# Substitutions in a minibinder against a PucR helix-turn-helix protein

The target was a PucR C-terminal helix-turn-helix domain-containing protein from an unclassified Amycolatopsis, possibly a single domain of it.

Target sequence: MESLLRRAAALERPVVAEASGLGLDALIAPDAAAGFAAQTLAPLRELDRKGDRELVDTLRTWLAHHGGWDRTAAELGVHRNSVRHRIGQIERALGVDLADPEVRMRLWFALRWG

Starting binder: QNVYADVASFFIEILDRVESIDEMWDEMEREIRSAPPKDRRKVIEMSIRFLRFLYEIAKPKNKRKIRELIRKLEALL

Backbone model:
């Protein structure tokens, strides 16, 4: 049986009138979040600046599809082997393992704040 | 199934809904209670990782509460 307190809290939870900001903005220091995002994404943005702007967009799309290779490739209009290659480039540039869900989560937030 | 990935997705998804630490804690507690018993430890572990990340970027006024929630979760392991 669900707690009456939990049920009451769920029923009274505010309806978000707009979905434009970060839901935790009241909790987060904007300068700290922006600094984290800038530091985290800098190696990718440097590489994209030297070439095409493909690595950041590839990472964003890949994370949006939860690491799904085929869906990412379809959205980007490339072969899945190209996505796999670019994800390898991203891992090397950032020095991370994208199989680690904590890494994926931190990068998702960096992309939202960057 | 990768439980850690599911919990990470949960935190990404609640980003636009919660407006306070108390509301965030209510959502986390619900997820922990609703998890199959075999997965509950992993759900708690990933929640701790998220709170440690949140602590890095939190407003100073919220850091003590976040630290308290981390310790509460650690006590459940």
């Amino acid at each position: 049986m669900e707690s009456l307190l939990r049920r009451a809290a769920a029923l009274e939870r505010p309806v978000v009138a707009e979905a434009s900001g970060l839901g935790l903005d009241a909790l987060i220091a904007p300068d700290a979040a922006a600094g984290f995002a800038a530091q985290t994404l800098a190696p990718l943005r440097e590489l994209d600046r030297k070439g095409d702007r493909e690595l950041v967009d590839t990472l964003r799309t890949w994370l949006a599809h939860h690491g799904g290779w085929d869906r990412t490739a379809a959205e980007l209009g490339v072969h899945r082997n190209s996505v796999r290659h670019r994800i390898g480039q991203i891992e090397r540039a950032l020095g991370v393992d994208l199989a680690d869900p904590e890494v994926r989560m931190r990068l998702w937030f960096a992309l939202r704040w960057g | 199934q990768n439980v850690y990935a599911d919990v990470a997705s949960f935190f990404i998804e609640i980003l636009d809904r919660v407006e306070s630490i108390d509301e965030m804690w209510d959502e986390m507690e619900r997820e922990i209670r609703s998890a199959p018993p075999k997965d509950r430890r992993k759900v708690i572990e990933m929640s701790i990782r998220f709170l440690r990340f949140l602590y890095e970027i939190a407003k100073p006024k919220n850091k003590r509460k976040i630290r308290e929630l981390i310790r509460k979760l650690e006590a459940l392991l």

All structures and changes in binding described here were computed, and none was confirmed by measurement.

## E to K at position 19

The first mutant substituted E with K at position 19 of the starting binder, and predicted affinity was essentially unchanged. This loop residue had only grazed target G23 and A26, and the lysine likewise brushed G23 and L24. Neither side chain engaged the target closely, which probably made the charge reversal unimportant. The starting design remained the running best.

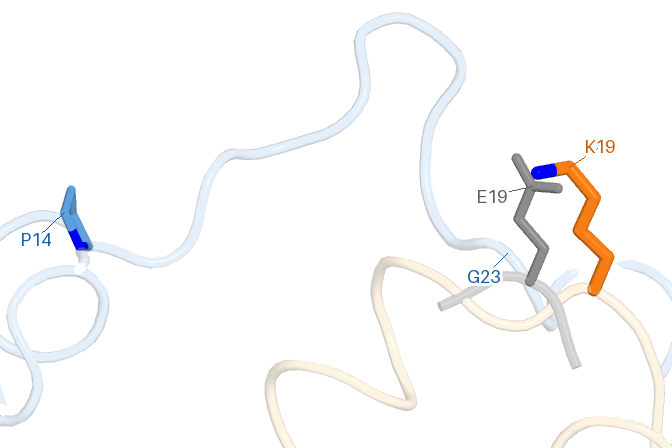
E to K at position 19 near target P14 and G23, with the old side chain gray, the new one orange and target residues blue. In every panel, a dashed line is a polar contact in that particular model; a bond that most other predictions lack is treated as absent in the text.

## F to L at position 11 and D to E at position 16

Changing F to L at position 11 together with D to E at position 16 brought no clear predicted gain or loss. Both sit in helix 1. Binder F11 had lain lightly against target M105 and F109, and the smaller leucine made no lasting contact. The longer acid at position 16 kept the salt bridge to target R112. The pair thus gave up only marginal contacts, and it was not carried forward.

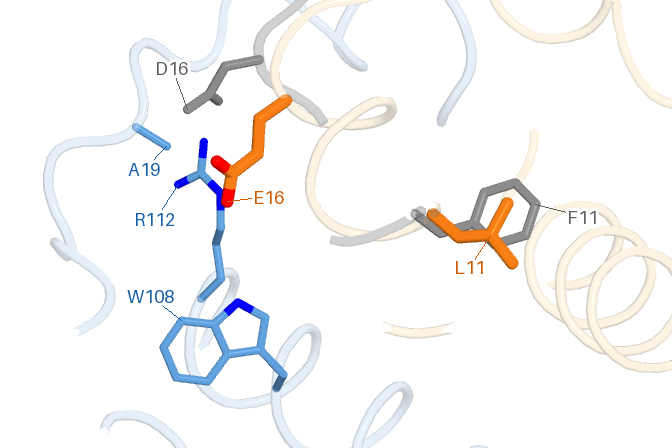
F to L at position 11 and D to E at position 16, with the old binder overlaid on the new pose, near target A19, W108 and R112.

## M to R at position 24

With M to R at position 24, predicted affinity was lower. Neither side chain at this helix 2 position made a persistent contact with the target, so direct contacts did not explain the loss. The binder did move, and its I12 and L15 came away from target W108 and L24, respectively. A charge in place of methionine may have disturbed the binder's own packing. The substitution was dropped.

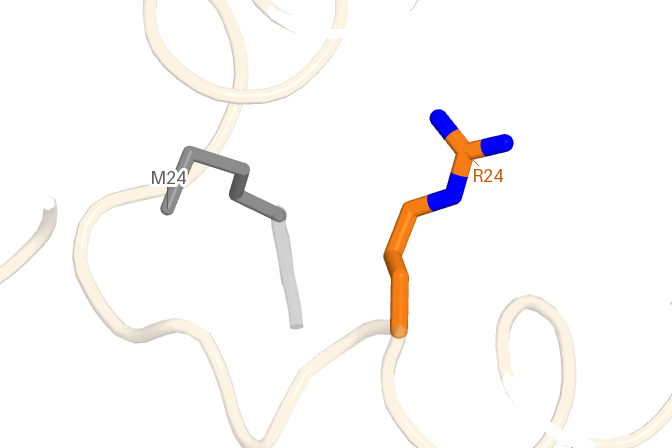
M to R at position 24, with the old binder overlaid on the new pose and no target residue near enough to draw.

## L to Q at position 15

Substituting L with Q at position 15 produced a predicted gain. In helix 1, the leucine had rested against target L24 and F109 and shared a main-chain hydrogen bond with L24. Glutamine lost that bond but still lay against both residues, and it formed a hydrogen bond to the backbone of target M105.

The binder also settled differently: its A8 met target P101 and R104, and its S9 hydrogen-bonded to target H66. Glutamine may suit this spot because its methylenes can cover a nonpolar surface while its amide reaches a backbone partner, something leucine's side chain cannot do. This mutant became the running best.

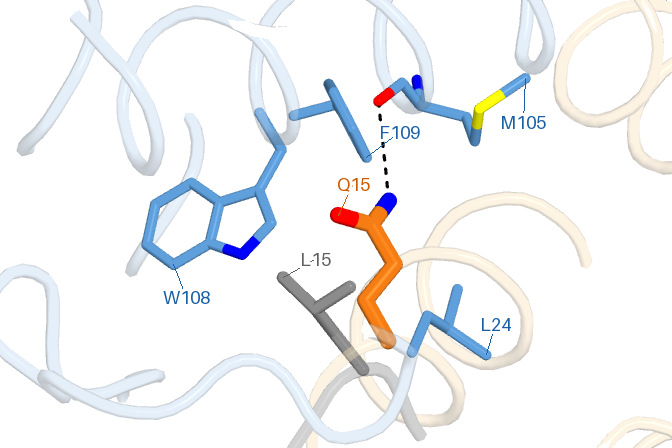
L to Q at position 15, with the old binder overlaid on the new pose, among target L24, M105, W108 and F109.

## F to E at position 53

On the new Q15 background, F to E at position 53 lowered predicted affinity. The phenylalanine projected from helix 3 onto target F36, M105, R106 and F109. Glutamate retained only R106 and F109, and made no salt bridge with the arginine. The likely cost was trading a broad aromatic surface for a charge in largely hydrophobic surroundings. F53 was kept.

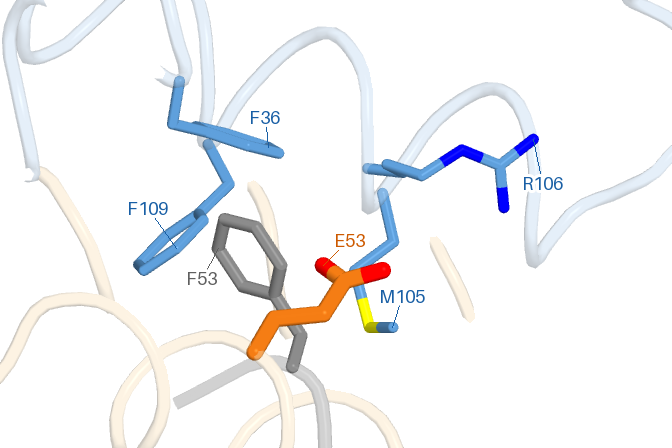
F to E at position 53 beside target F36, M105, R106 and F109.

## A to P at position 58

A large predicted loss followed A to P at position 58. The alanine, in the loop after helix 3, had sat just within reach of target L27, I28 and A29, whereas proline only skimmed A32. The binder was displaced, and its A8 and S9 lost their contacts with target P101, R104 and H66.

Binder residues 57 and 59, on either side, made main-chain hydrogen bonds with the target in the running best. Proline restricts backbone angles and lacks an amide hydrogen, so it may have distorted this stretch. Alanine stayed.

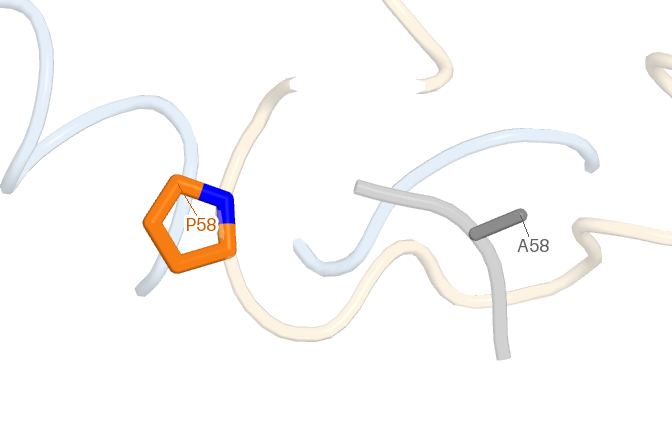
A to P at position 58, with the old binder overlaid on the new pose and no target residue within drawing range.

## D to K at position 6

Predicted affinity held about level with D to K at position 6. Both side chains lay against target R7 from helix 1. Placing lysine beside arginine might seem unfavorable, but the aspartate had formed no salt bridge there to lose. A salt bridge from binder E13 to target R13 also disappeared without evident cost. The running best was unchanged.

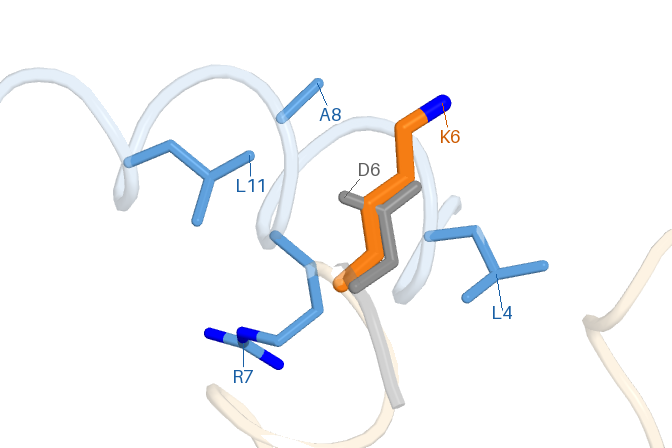
D to K at position 6 near target L4, R7, A8 and L11.

## F to L at position 50

The mutant with F to L at position 50 had lower predicted affinity. Both residues touched target M105 from helix 3, so the local partner was the same, although binder A8 and I12 lost target R104 and V15, respectively. Aromatic rings pair well with methionine, and the smaller leucine may have filled the space less completely, but the contacts did not settle the cause. F50 was retained.

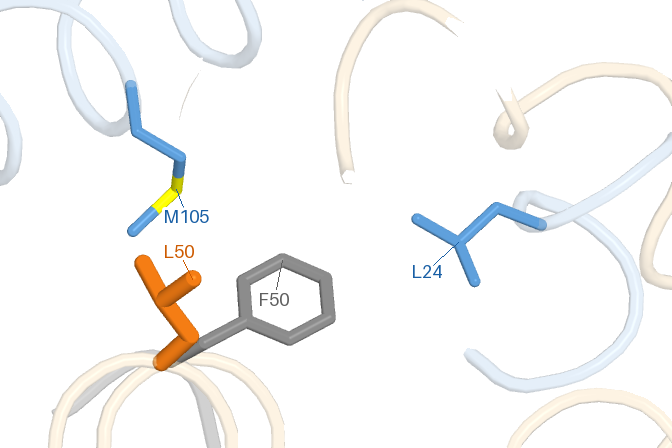
F to L at position 50 with target L24 and M105.

## D to Q at position 16

D to Q at position 16 made little difference to predicted affinity. The salt bridge to target R112 went with the charge. In exchange, glutamine lay against target V15 and W108 and hydrogen-bonded to W108 and the backbone of V16. These contacts plausibly compensated, and with the earlier glutamate they suggested that several polar side chains could serve here. The running best kept D16.

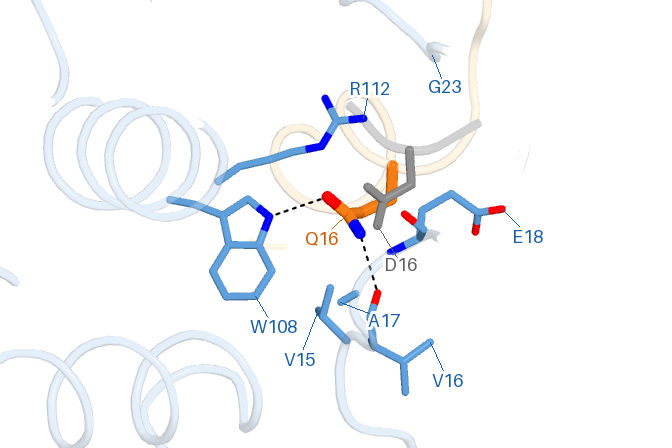
D to Q at position 16 near target V15, V16, W108 and R112.

## L to N at position 54

Predicted affinity fell sharply with L to N at position 54. The helix 3 leucine had only glancing contact with target L24 and I28, and asparagine kept just the touch on I28. The binder changed position, and its A8 and I12 left target R104 and V15, respectively.

So small a local change hardly accounted for the loss. Leucine may have supported the binder's core at the edge of the interface, a role poorly suited to a short polar residue with low helix propensity. The mutant was set aside.

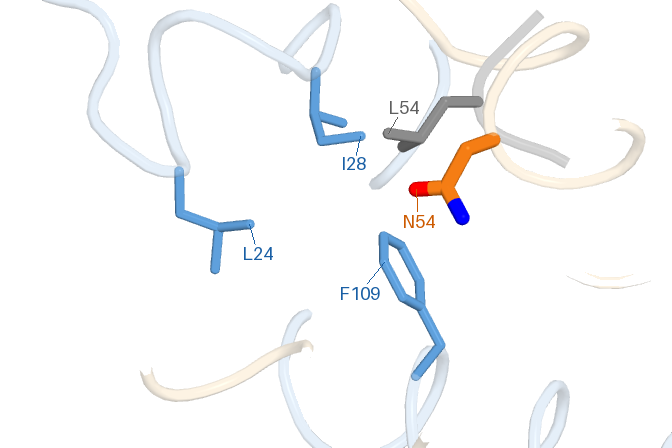
L to N at position 54 near target L24, I28 and F109.

## I to L at position 12

Exchanging I for L at position 12 left predicted affinity about the same. From helix 1, isoleucine contacted target V15 and W108, and leucine added M105 and F109. Either aliphatic shape apparently covered this hydrophobic patch adequately, and having more neighbors did not translate into a predicted gain. I12 remained.

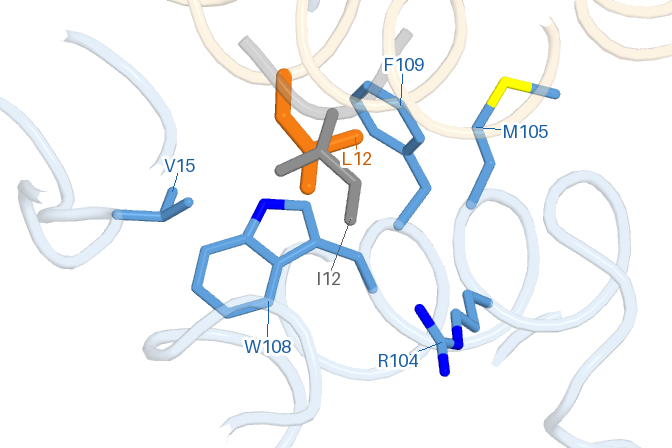
I to L at position 12 among target V15, R104, M105, W108 and F109.

## E to Q at position 13 and K to M at position 59

The combination of E to Q at position 13 and K to M at position 59 was roughly neutral for predicted affinity. In helix 1, glutamine gave up the salt bridge to target R13 and merely grazed A10 and V15. In the loop, methionine preserved the main-chain hydrogen bond to target L27 and lay against L27 and A29, where lysine had lain against I28 and A29. The backbone at position 59 may matter more than the charge, though the pairing could have hidden offsetting effects. Neither substitution was adopted.

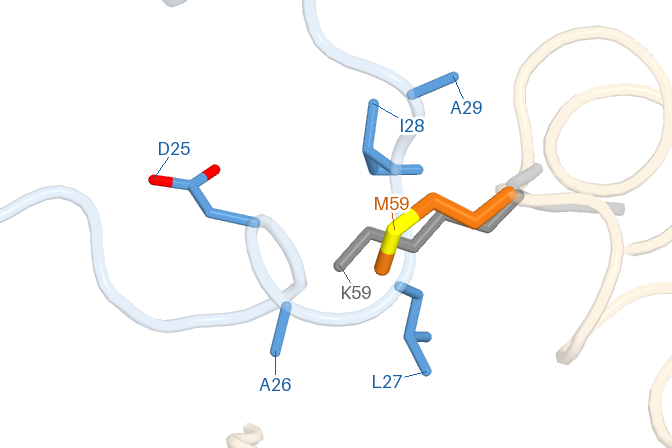
K to M at position 59 alongside target A26, L27, I28 and A29.

## D to W at position 6

No appreciable change in predicted affinity came from D to W at position 6. Tryptophan kept the contact with target R7 and extended to L11. With an acid, a base and a large aromatic all faring alike, this position seemed to contribute little. The running best stood.

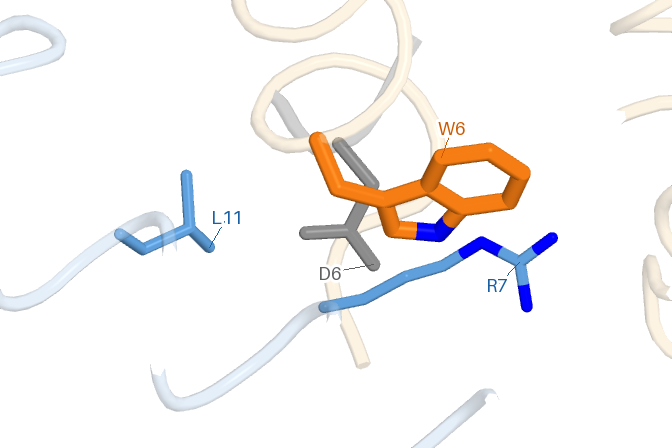
D to W at position 6 beside target R7 and L11.

## E to D at position 31

Shortening E to D at position 31 gave a predicted loss. The helix 2 glutamate had hydrogen-bonded to target S3 and formed a salt bridge with target R6, while aspartate held neither. The binder also shifted, drawing its Y4 and A8 away from target P101. With the charge unchanged, reach was a plausible cause, though aspartate's weaker helix propensity could also have contributed. E31 stayed in place.

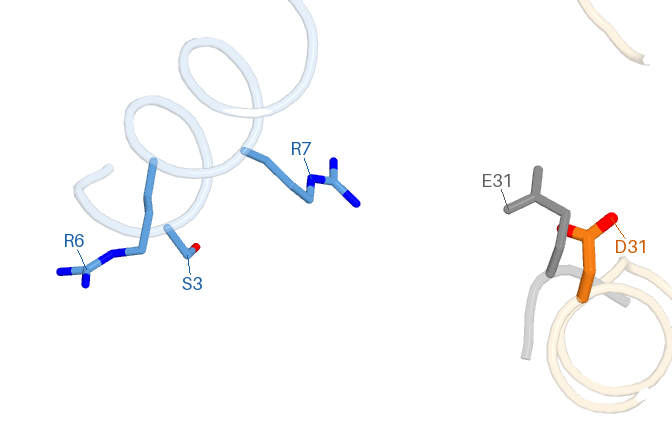
E to D at position 31 near target S3, R6 and R7.

## R to E at position 49 and A to L at position 58

Together, R to E at position 49 and A to L at position 58 made predicted affinity much lower. The helix 3 arginine had formed a salt bridge with target E102, and glutamate put a like charge next to it. In the loop, leucine leaned on target L27 in place of alanine's light touch along L27, I28 and A29. The binder moved, losing the target contacts of its A8 and S9 at P101, R104 and H66.

Repulsion and loop crowding were both plausible, but this mutant could not separate them. Both substitutions were discarded.

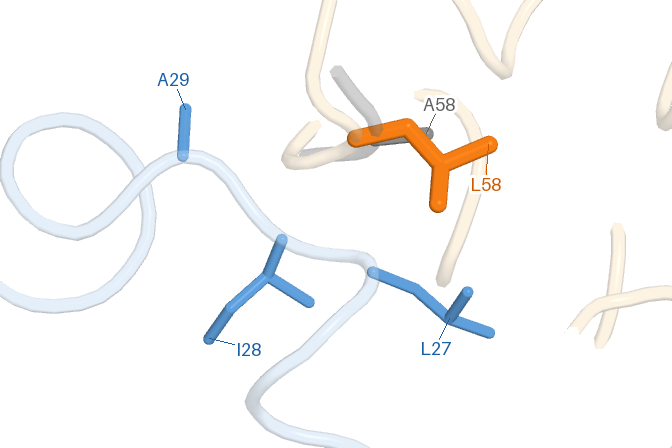
A to L at position 58 next to target L27, I28 and A29.

## L to A at position 54 and I to L at position 57

Pairing L to A at position 54 with I to L at position 57 led to a large predicted loss. Alanine contacted target I28 but no longer reached L24. At the end of helix 3, the new leucine kept isoleucine's main-chain hydrogen bond to target A29 and its contacts with A32 and F109, while exchanging I28 for F36. The binder again shifted, with its A8 and S9 leaving target P101, R104 and H66.

The result fitted the idea that position 54 needed hydrophobic bulk, although the substitution at 57 may have shared the blame. Neither was kept.

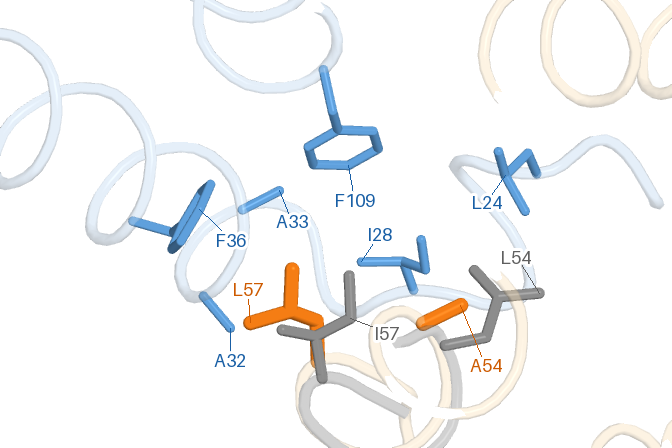
L to A at position 54 and I to L at position 57 among target L24, I28, A32, F36 and F109.

## R to K at position 17 and I to V at position 21

Predicted affinity scarcely moved with R to K at position 17 and I to V at position 21. Neither basic residue at position 17, in helix 1, engaged the target consistently. In helix 2, valine lay against target L27 as isoleucine had. These conservative substitutions left the local interactions much as they were, and the running best did not change.

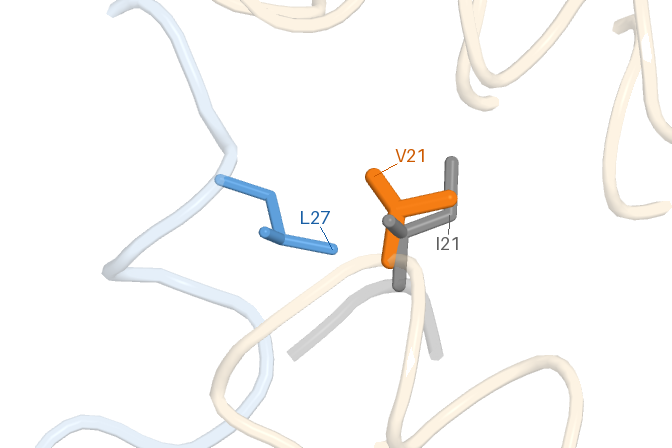
I to V at position 21 against target L27.

## R to K at position 49 and I to V at position 57

With R to K at position 49 and I to V at position 57, predicted affinity was higher. Lysine maintained the contact and salt bridge with target E102. Valine kept the main-chain hydrogen bond to target A29 and the contacts with A32 and F109, but no longer touched I28. Elsewhere, binder D16 gained a hydrogen bond to target W108, and binder F50 reached target L24.

Slightly smaller side chains may have let helix 3 seat more comfortably, but neither substitution was tested alone, so the credit belonged to the pair. This mutant became the running best.

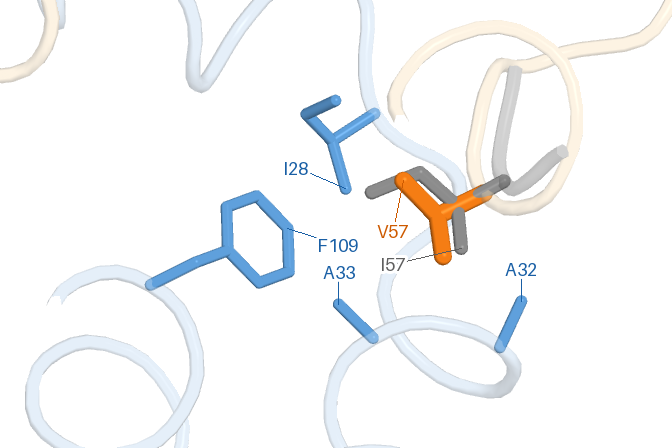
I to V at position 57 near target I28, A32, A33 and F109.

## The resulting design

The best design overall carried L to Q at position 15, R to K at position 49 and I to V at position 57. Its predicted affinity was much higher than that of the starting binder, and its interface was modelled with confidence.

Final binder: QNVYADVASFFIEIQDRVESIDEMWDEMEREIRSAPPKDRRKVIEMSIKFLRFLYEVAKPKNKRKIRELIRKLEALL

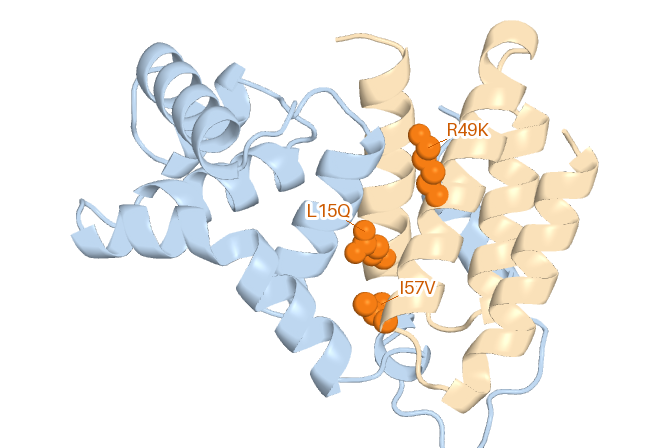
The whole final complex, with the target pale blue, the binder pale orange and the side chains that differ from the start as orange spheres.

## What the predictions favored

The predictions favored hydrophobic coverage of target L24, F36, M105, W108 and F109 by binder helices 1 and 3. On the binder, that meant phenylalanine at 50 and 53, leucine at 54, and isoleucine or leucine at 12. Glutamine was preferred to leucine at 15, where it finally hydrogen-bonded to the backbone of target M105 and F109.

Along target L27 to A29, the favored arrangement had main-chain hydrogen bonds from binder positions 57 and 59, with a small alanine between them. Valine at 57 did best in company with lysine at 49, whose positive charge faced target E102. Binder position 16 accepted an acid or an amide near target W108 and R112, while positions 6 and 19 tolerated charge reversal.

The predictions argued against arginine at binder position 24, glutamate at 53, leucine at 50, asparagine at 54 and proline at 58. They also disfavored shortening E31, even though it was not among the final model's interface contacts. Glutamate at 49 with leucine at 58, and alanine at 54 with leucine at 57, were combinations to avoid.